Target, an M48 family metallopeptidase from Actinomycetota: MPVDQRDRHVDNLVARVERQRSAEHIDLLDRAQTLSRRFDLPRPTSVQWSARQKLRWGSCTPSEGSIRISDRMASFPAWVIDYVLVHELAHLTEPNHSRRFHELVAAYPKAERAEGFLIAVSLGHAGDLADAPQQCVVDLQ

Starting design, a 64-residue minibinder: MLEEMLDTLIDGISSKQAVIRELSKIDPSGKSPVIIKAKKTFKGLIILFNKIYKEVQRLKNEQQ

Predicted starting complex, target first:
Amino acid sequence: MPVDQRDRHVDNLVARVERQRSAEHIDLLDRAQTLSRRFDLPRPTSVQWSARQKLRWGSCTPSEGSIRISDRMASFPAWVIDYVLVHELAHLTEPNHSRRFHELVAAYPKAERAEGFLIAVSLGHAGDLADAPQQCVVDLQ
Amino acid sequence: MLEEMLDTLIDGISSKQAVIRELSKIDPSGKSPVIIKAKKTFKGLIILFNKIYKEVQRLKNEQQ
Repeated sequence: MPVDQRDRHVDNLVARVERQRSAEHIDLLDRAQTLSRRFDLPRPTSVQWSARQKLRWGSCTPSEGSIRISDRMASFPAWVIDYVLVHELAHLTEPNHSRRFHELVAAYPKAERAEGFLIAVSLGHAGDLADAPQQCVVDLQ
Repeated sequence: MLEEMLDTLIDGISSKQAVIRELSKIDPSGKSPVIIKAKKTFKGLIILFNKIYKEVQRLKNEQQ
């Protein structure tokens, strides 16, 4: 059944505006610096929402101390957003998913639950989990 | 009640992922019946989670 493109276009614009309003109410740098202090993680220089993060939930540039996270998460529970921040903070000093990286991330008490949430959202629309590689869910979109 | 179901499903998804991760260390090919069954259960939990999650989001939008 064909969809009216004007109605779908308006719906897409409304969704984009709602994501922007949600993102405006979240001070990512302040949240990340609080998590850095609480869990003894590296301190970031900048943390930004990104509309370009379609393939990953987050990424970082350790030489710049910068972190970017997908604006698709703006409506997710705060404890999921915090997990991705912790994940990227750990990457500021551990660029690979080493044992030390996992130890840093494990300090966040809700890490396993947040991972489960992201897996469910990421793969629920794909339909076939058997074909996906067994990789870190933050990097696997 | 729906939110409690989501919490239970997240716990199940996380637990099943951990089981699959450990089994994959023993059988990297992933062809054993135990891994295949665990992956099937995992997929079922994800499907159910997304059905309920959509309903929770719809109800939240109605409250606004």

The site centres on a target helix running from Glu112 to Gly124 and the loop after it. The binder's first helix meets the charged end, where Asp7 and Asp11 pair with target Arg113, and Arg21 with target Glu115. Its second helix covers a nonpolar stretch that includes target Phe117, Ala120 and Leu123.

All structures and effects here come from computation, not from experiment. Each mutant is made from the reference, the best design so far, and compared with it. Residues numbered up to 64 are the binder's unless marked otherwise; higher numbers are the target's.

## Mutant 1

What do Gln17Leu in the first helix and Phe49Trp in the second do?

Result: The mutant is expected to be a stronger binder and becomes the reference. Leu17 keeps glutamine's contact with Ile119 and adds Glu115 and Pro133. Trp49 still lies against Phe117 and Ala120, and its larger ring reaches Val121. Wider nonpolar coverage probably helps, though either edit could be responsible.

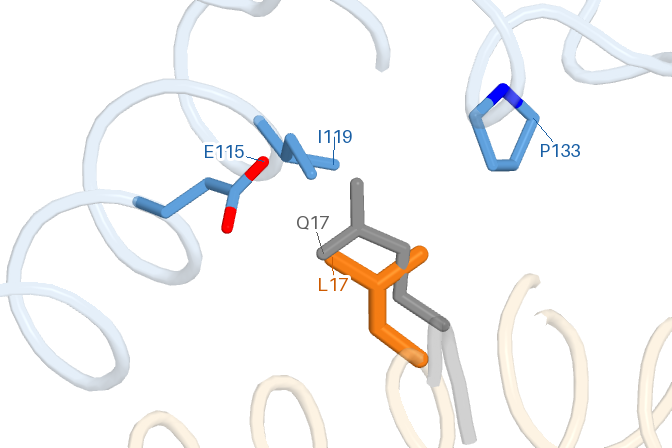
Gln17Leu beside Glu115, Ile119 and Pro133, with the old side chain gray, the new one orange and target residues blue. Dashes in these pictures mark polar contacts in a single prediction; the description keeps to bonds found in a majority of the models.

## Mutant 2

How does the first helix take Asp11Met, Ser14Ala and Arg21Lys?

Result: A weaker binder is expected. Met11 merely rests against Arg113 where aspartate forms a salt bridge, and Ala14 loses serine's hydrogen bond to the Glu112 backbone. Lys21 only grazes Glu115 and Pro133, both of which arginine bonds to. Extra packing elsewhere apparently cannot replace these polar links.

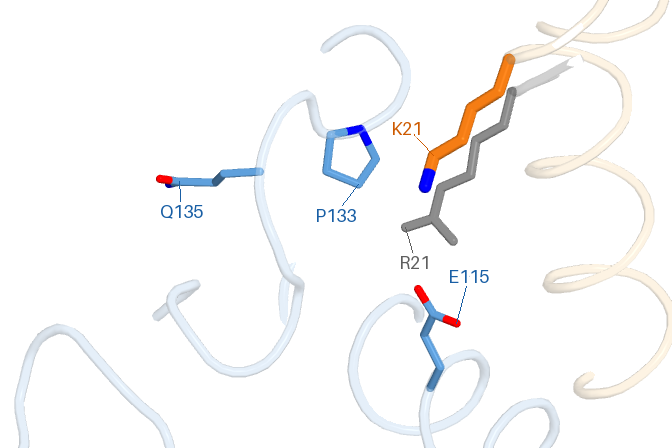
Arg21Lys with target Glu115, Pro133 and Gln135.

## Mutant 3

What about Ile10Leu, Ser14Asp and Arg21Ile?

Result: This is expected to be a far weaker binder, and it cannot be placed reliably on the target. In the reference, Ile10 touches Arg113 and Phe117 while Ser14 bonds to Glu112. Asp14 would put negative charge near that glutamate, and Ile21 cannot pair with Glu115, so there are several possible causes.

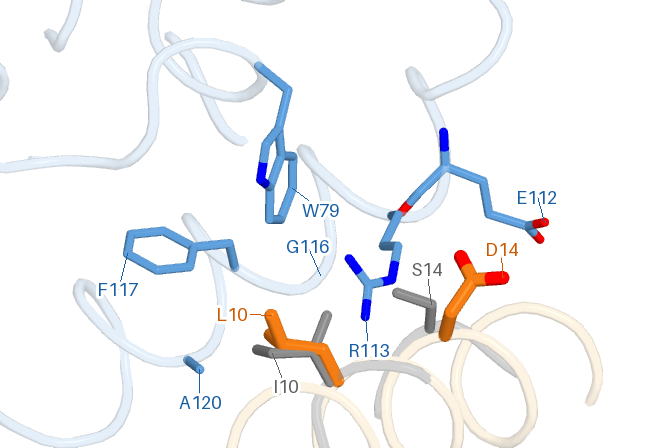
Ile10Leu and Ser14Asp overlaid on the reference pose, near target Glu112, Arg113 and Phe117.

## Mutant 4

What follows from Ser14Arg, Lys43Asp and Tyr53Trp?

Result: Predicted binding is much weaker, with no dependable bound structure. The edits alter Ser14's bond to Glu112 and the second helix's contacts with Leu129 and Phe117. Arginine may be too long for serine's place, and Asp43 may be repelled by the acidic target loop.

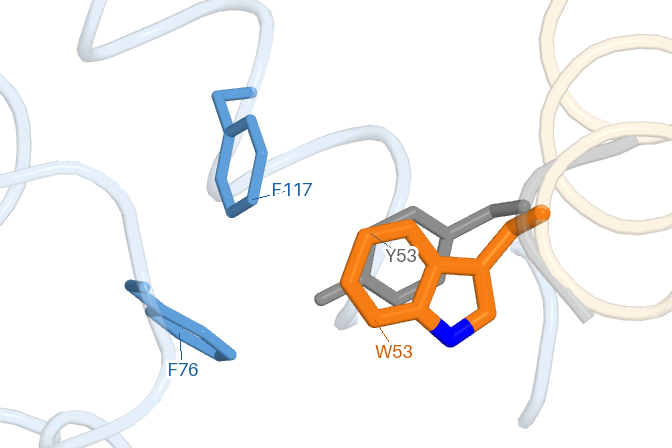
Tyr53Trp overlaid on the reference pose, beside target Phe76 and Phe117.

## Mutant 5

How do Leu17Val, Lys43Arg and Ile46Val fare together?

Result: They are expected to give a stronger binder, and all three carry forward. Where Lys43 leans on Leu129, Arg43 meets Ala130 and forms a salt bridge with Asp131. Val17 retains only Ile119, and Val46 just brushes Ala120 and Leu123, but Ile20 gains Ala132 and Phe42 gains Leu123. The new charge pair plausibly contributes, although it is not tested alone.

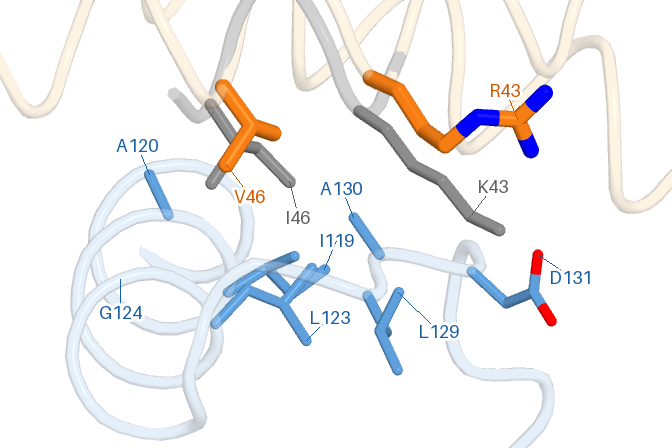
Lys43Arg and Ile46Val among target Ala120, Leu123, Leu129, Ala130 and Asp131.

## Mutant 6

What does Ile20Trp do by itself?

Result: A far weaker binder is expected, and the complex becomes uncertain. Ile20 sits on the first helix against Ala132 in the target loop. The broad, rigid indole probably does not fit the space that isoleucine occupies.

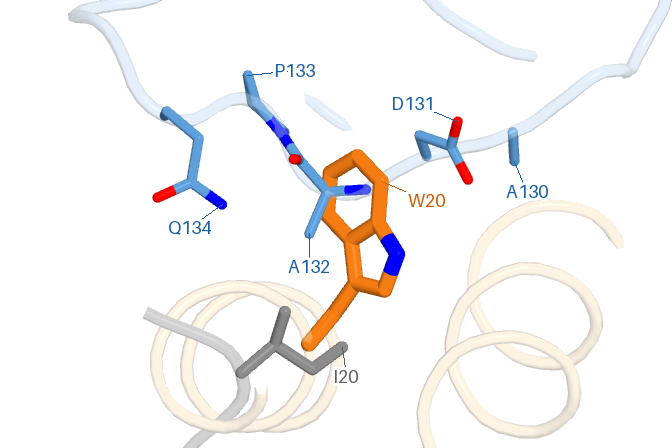
Ile20Trp overlaid on the reference pose, by target Asp131, Ala132 and Pro133.

## Mutant 7

What happens with Leu6Ile and Arg21Glu?

Result: The pair is expected to make a much weaker binder, with no clear placement. Leu6 has no lasting target contact, whereas Arg21 bonds to Glu115 and the Pro133 backbone. The charge reversal is the likelier cause, since it would set two carboxylates face to face.

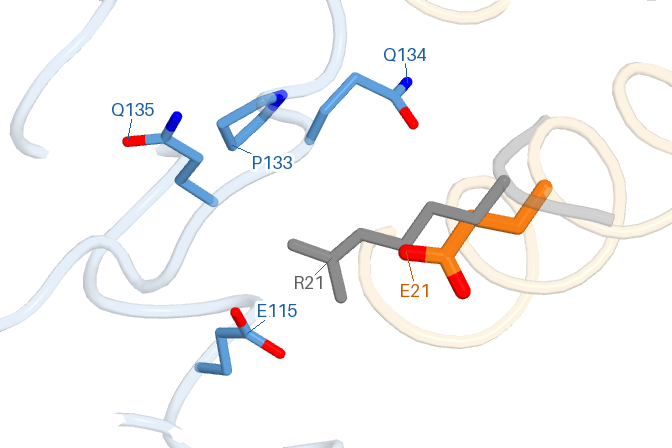
Arg21Glu overlaid on the reference pose, near target Glu115 and Pro133.

## Mutant 8

How do Asp7Ser, Asp11Thr and Arg21Tyr affect the design?

Result: Expected binding falls sharply, and no trustworthy complex emerges. The original residues supply the first helix's salt bridges to Arg113 and Glu115. Neutral hydroxyl groups can form hydrogen bonds, but presumably cannot replace that charge pairing.

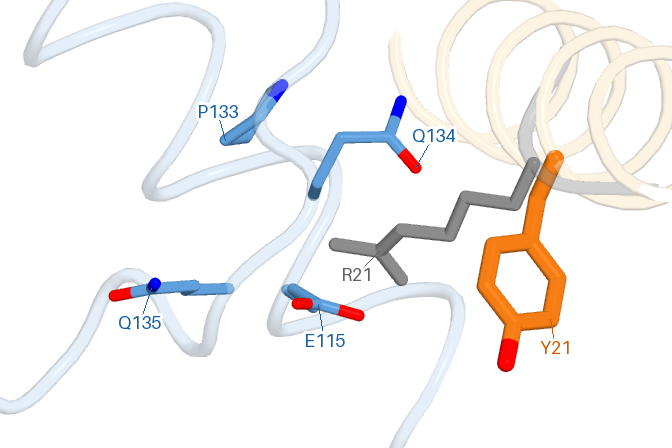
Arg21Tyr overlaid on the reference pose, near target Glu115 and Pro133.

## Mutant 9

What comes of Ile10Tyr with Ser24Lys?

Result: This mutant is expected to be a far weaker binder, its position on the target unresolved. Ser24 hardly reaches Gln134, but Ile10 lies against Arg113, Gly116 and Phe117. Glycine lets a neighbouring helix come close, so a tyrosine ring there may force the helices apart.

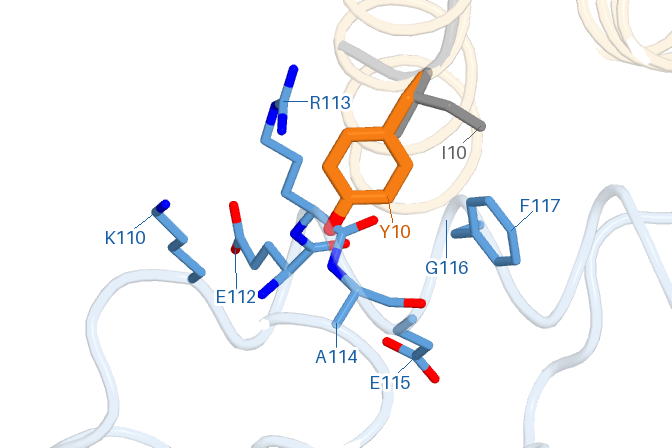
Ile10Tyr overlaid on the reference pose, against target Arg113, Gly116 and Phe117.

## Mutant 10

And if the edits are Asp7Gln, Ile10Val and Arg43Ile?

Result: Binding is predicted to be far weaker, without a credible bound arrangement. Valine only trims the side chain facing Gly116. The other edits remove the charges that pair with Arg113 and Asp131, which may matter more.

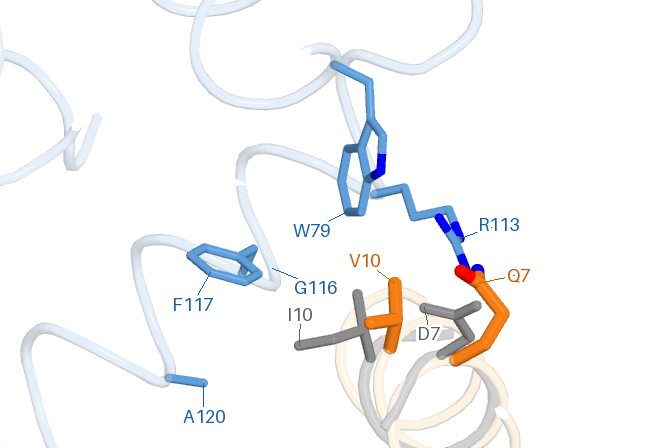
Ile10Val and Asp7Gln overlaid on the reference pose, near target Trp79, Arg113 and Gly116.

## Mutant 11

What is the effect of Asp7Glu, Asp11Thr and Tyr53Val?

Result: A much weaker binder is expected, and its modelled contacts are unreliable. Glu7 keeps its charge but reaches farther, Thr11 cannot form a salt bridge with Arg113, and Val53 lacks the ring that rests on Phe117. Any of these could contribute.

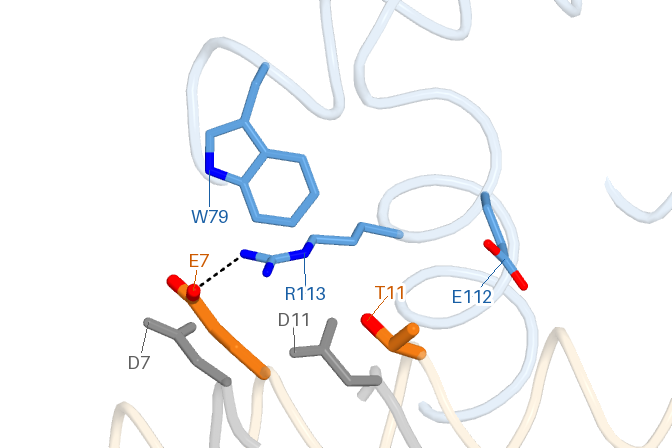
Asp7Glu and Asp11Thr with target Trp79, Glu112 and Arg113.

## Mutant 12

How does the second helix respond to Val46Tyr, Asn50Asp and Tyr53His?

Result: The mutant is expected to be a far weaker binder and finds no convincing fit. Tyr46 may crowd Ala120 and Leu123. Asp50 lacks the amide that donates a hydrogen bond to the Ala120 backbone, and His53 offers Phe117 a smaller, more polar ring.

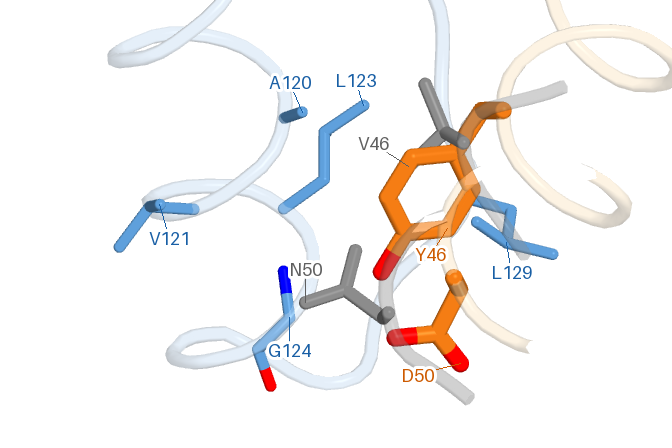
Val46Tyr and Asn50Asp beside target Ala120, Leu123 and Gly124.

## Mutant 13

What do Arg21Lys and Asn50Ser change?

Result: They are expected to yield a weaker binder. Lys21 keeps the Glu115 salt bridge but loses the bond to the Pro133 backbone. Ser50 gives up the bond to the Ala120 backbone and only skims Gly124. This suggests that backbone hydrogen bonds matter, though the two losses cannot be separated.

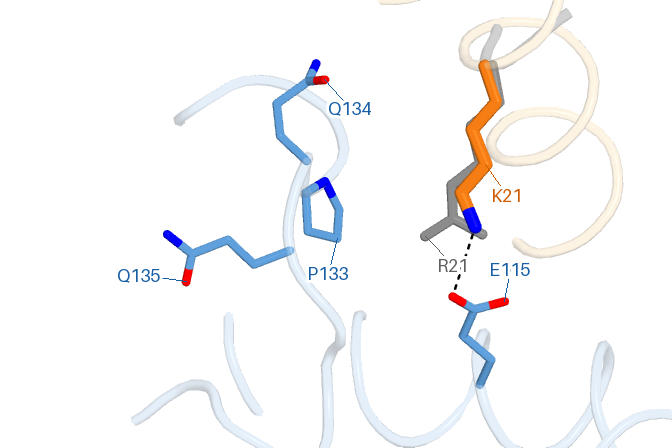
Arg21Lys beside target Glu115, Pro133, Gln134 and Gln135.

## Mutant 14

What does Gln64Asn do at the binder's tail?

Result: Predicted binding is about the same, so the reference stays. Gln64 has no regular partner, and Asn64 makes only glancing contact with target Arg16. Shortening an amide at the edge of the interface seems to matter little.

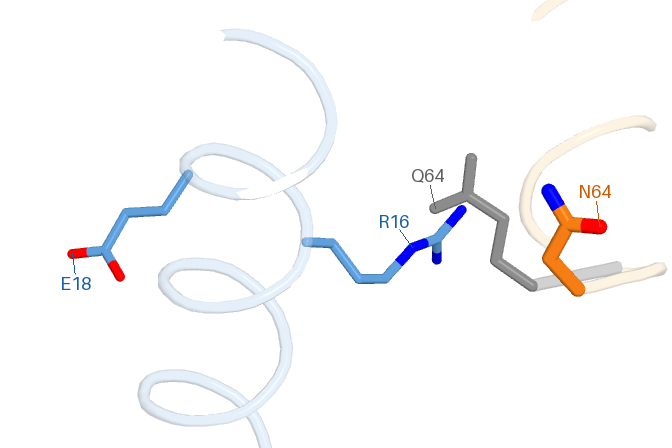
Gln64Asn with target Arg16 and Glu18.

## Mutant 15

How do Ile10Phe, Asp11Glu and Val46Phe turn out?

Result: The expectation is a far weaker binder, with no well-defined complex. Positions 10 and 46 face the target helix at Gly116 and Ala120, where aromatic rings may be too bulky. The longer Glu11 could also disturb the pairing with Arg113.

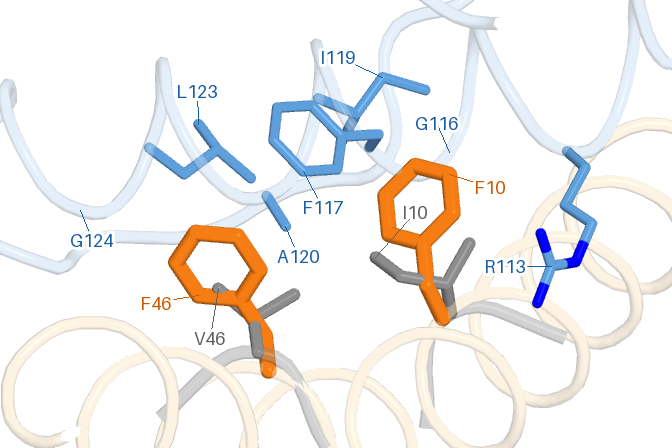
Ile10Phe and Val46Phe overlaid on the reference pose, along target Gly116, Phe117, Ala120 and Leu123.

## Mutant 16

What does Ile10Ala do by itself?

Result: It is expected to make a stronger binder, which becomes the reference. Ala10 keeps Arg113 and Gly116 but lets go of Phe117. Its neighbours gain packing: Asp11 on Arg113, Ile13 on Ile119 and Ser14 on Glu112. A methyl group probably lets the helices settle closer. Valine is also smaller than isoleucine, but mutant 10 combines it with the removal of salt bridges.

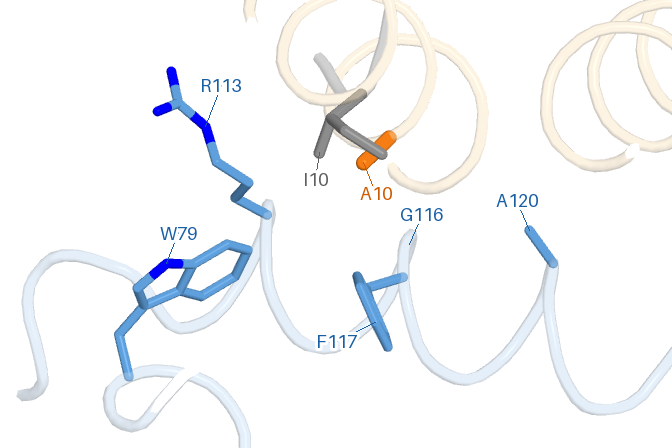
Ile10Ala against target Arg113, Gly116 and Phe117.

## Mutant 17

What happens with Arg21Pro?

Result: A far weaker binder is expected. In the current reference, Arg21 bonds to the backbone of Pro133 and Gln135, whereas proline holds no lasting contact and may distort the first helix. The binder shifts, and Ile20, Phe42 and Arg43 also lose contacts with the target loop.

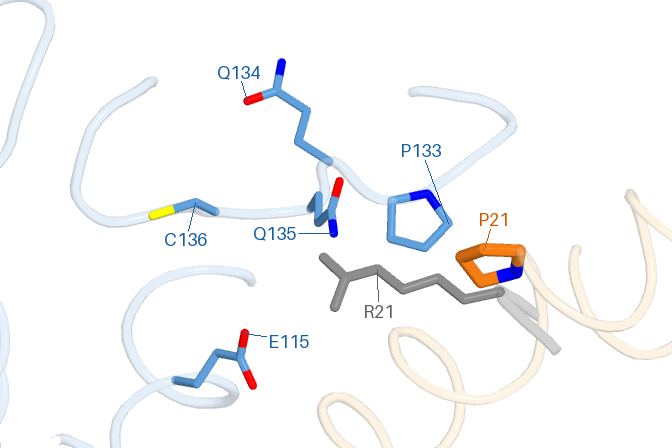
Arg21Pro with target Glu115, Pro133 and Gln135.

## Mutant 18

How does Ile20Phe fare?

Result: This is expected to be a much weaker binder. Phe20 adds Leu123 and Asp131 to the Ala132 contact, and the binder moves, forming new polar links to the loop. Meanwhile Asp7 and Asp11 lose packing on Arg113, and Ala10 leaves Gly116. The ring seems to fit only at the expense of the helix pairing, consistent with tryptophan's result here.

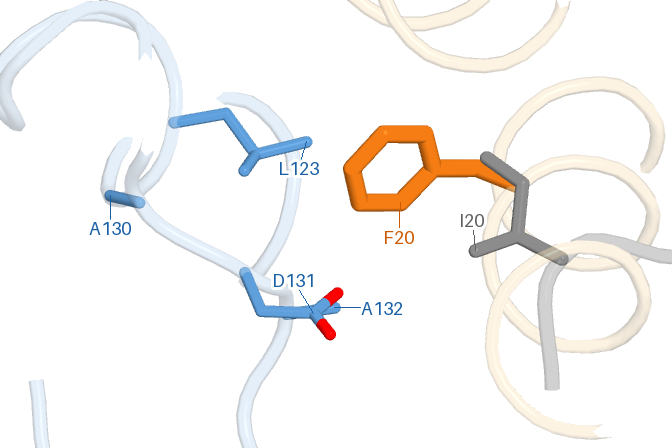
Ile20Phe with the reference binder overlaid on the new pose, near target Leu123, Asp131 and Ala132.

## Mutant 19

What about Ile13Met, Phe42Trp and Trp49Asp?

Result: Predicted binding is far weaker, and the binder's placement is uncertain. Ile13 lies on Gly116 and Ile119, and Phe42 fits between the target helix and loop, where tryptophan may be too large. Asp49 would put a charge on nonpolar Phe117, Ala120 and Val121. No single edit can be blamed.

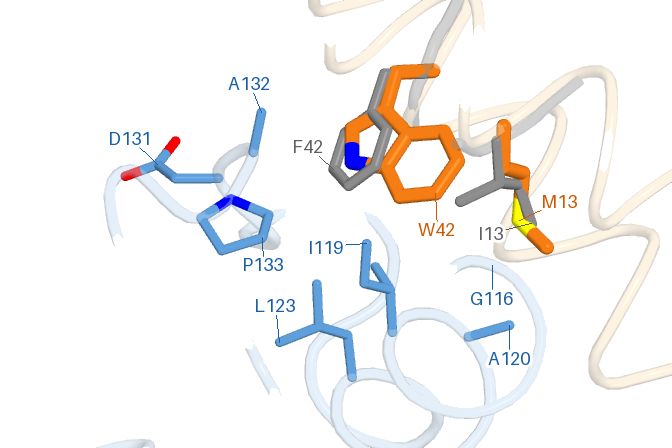
Phe42Trp and Ile13Met overlaid on the reference pose, among target Gly116, Ile119, Leu123 and Ala132.

## The resulting design

Mutant 16 is the best overall and is expected to be a far stronger binder than the start. It carries Ile10Ala, Gln17Val, Lys43Arg, Ile46Val and Phe49Trp.

Final sequence: MLEEMLDTLADGISSKVAVIRELSKIDPSGKSPVIIKAKKTFRGLVILWNKIYKEVQRLKNEQQ

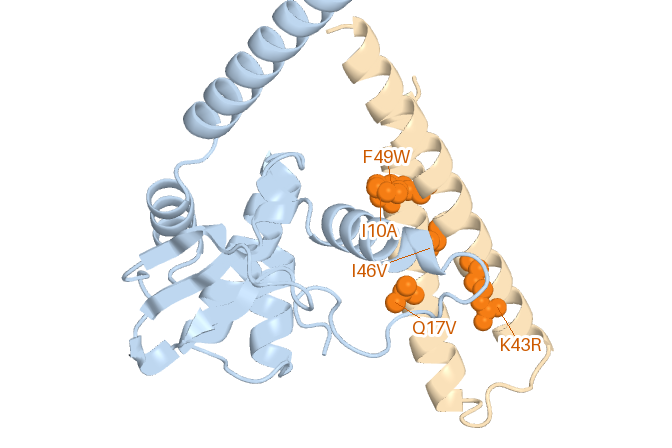
The final complex, with the target pale blue, the binder pale orange and side chains that differ from the start as orange spheres.

## What does this target want from a binder?

Along the first helix, the predictions favor aspartates at 7 and 11 for target Arg113, alanine at 10 against Gly116, and serine at 14 bonding to Glu112 and Glu115. At the target loop they favor isoleucine at 20, arginine at 21 for the backbone of Pro133 and Gln135, and arginine at 43 for Asp131.

Nonpolar residues cover the rest: Ile13, Val17, Phe42 and Val46 around Ile119, Leu123 and the loop, with Trp49 and Tyr53 on Phe117. Asn50 adds a hydrogen bond to the Ala120 backbone.

The predictions disfavor aromatic rings at 10, 20 and 46, replacing Arg21, removing the charges that pair with the target, and acids at 14, 43, 49 or 50. Single edits support alanine at 10 and argue against rings at 20 and proline at 21. The other preferences rest on combined edits and modelled contacts, so they are less certain.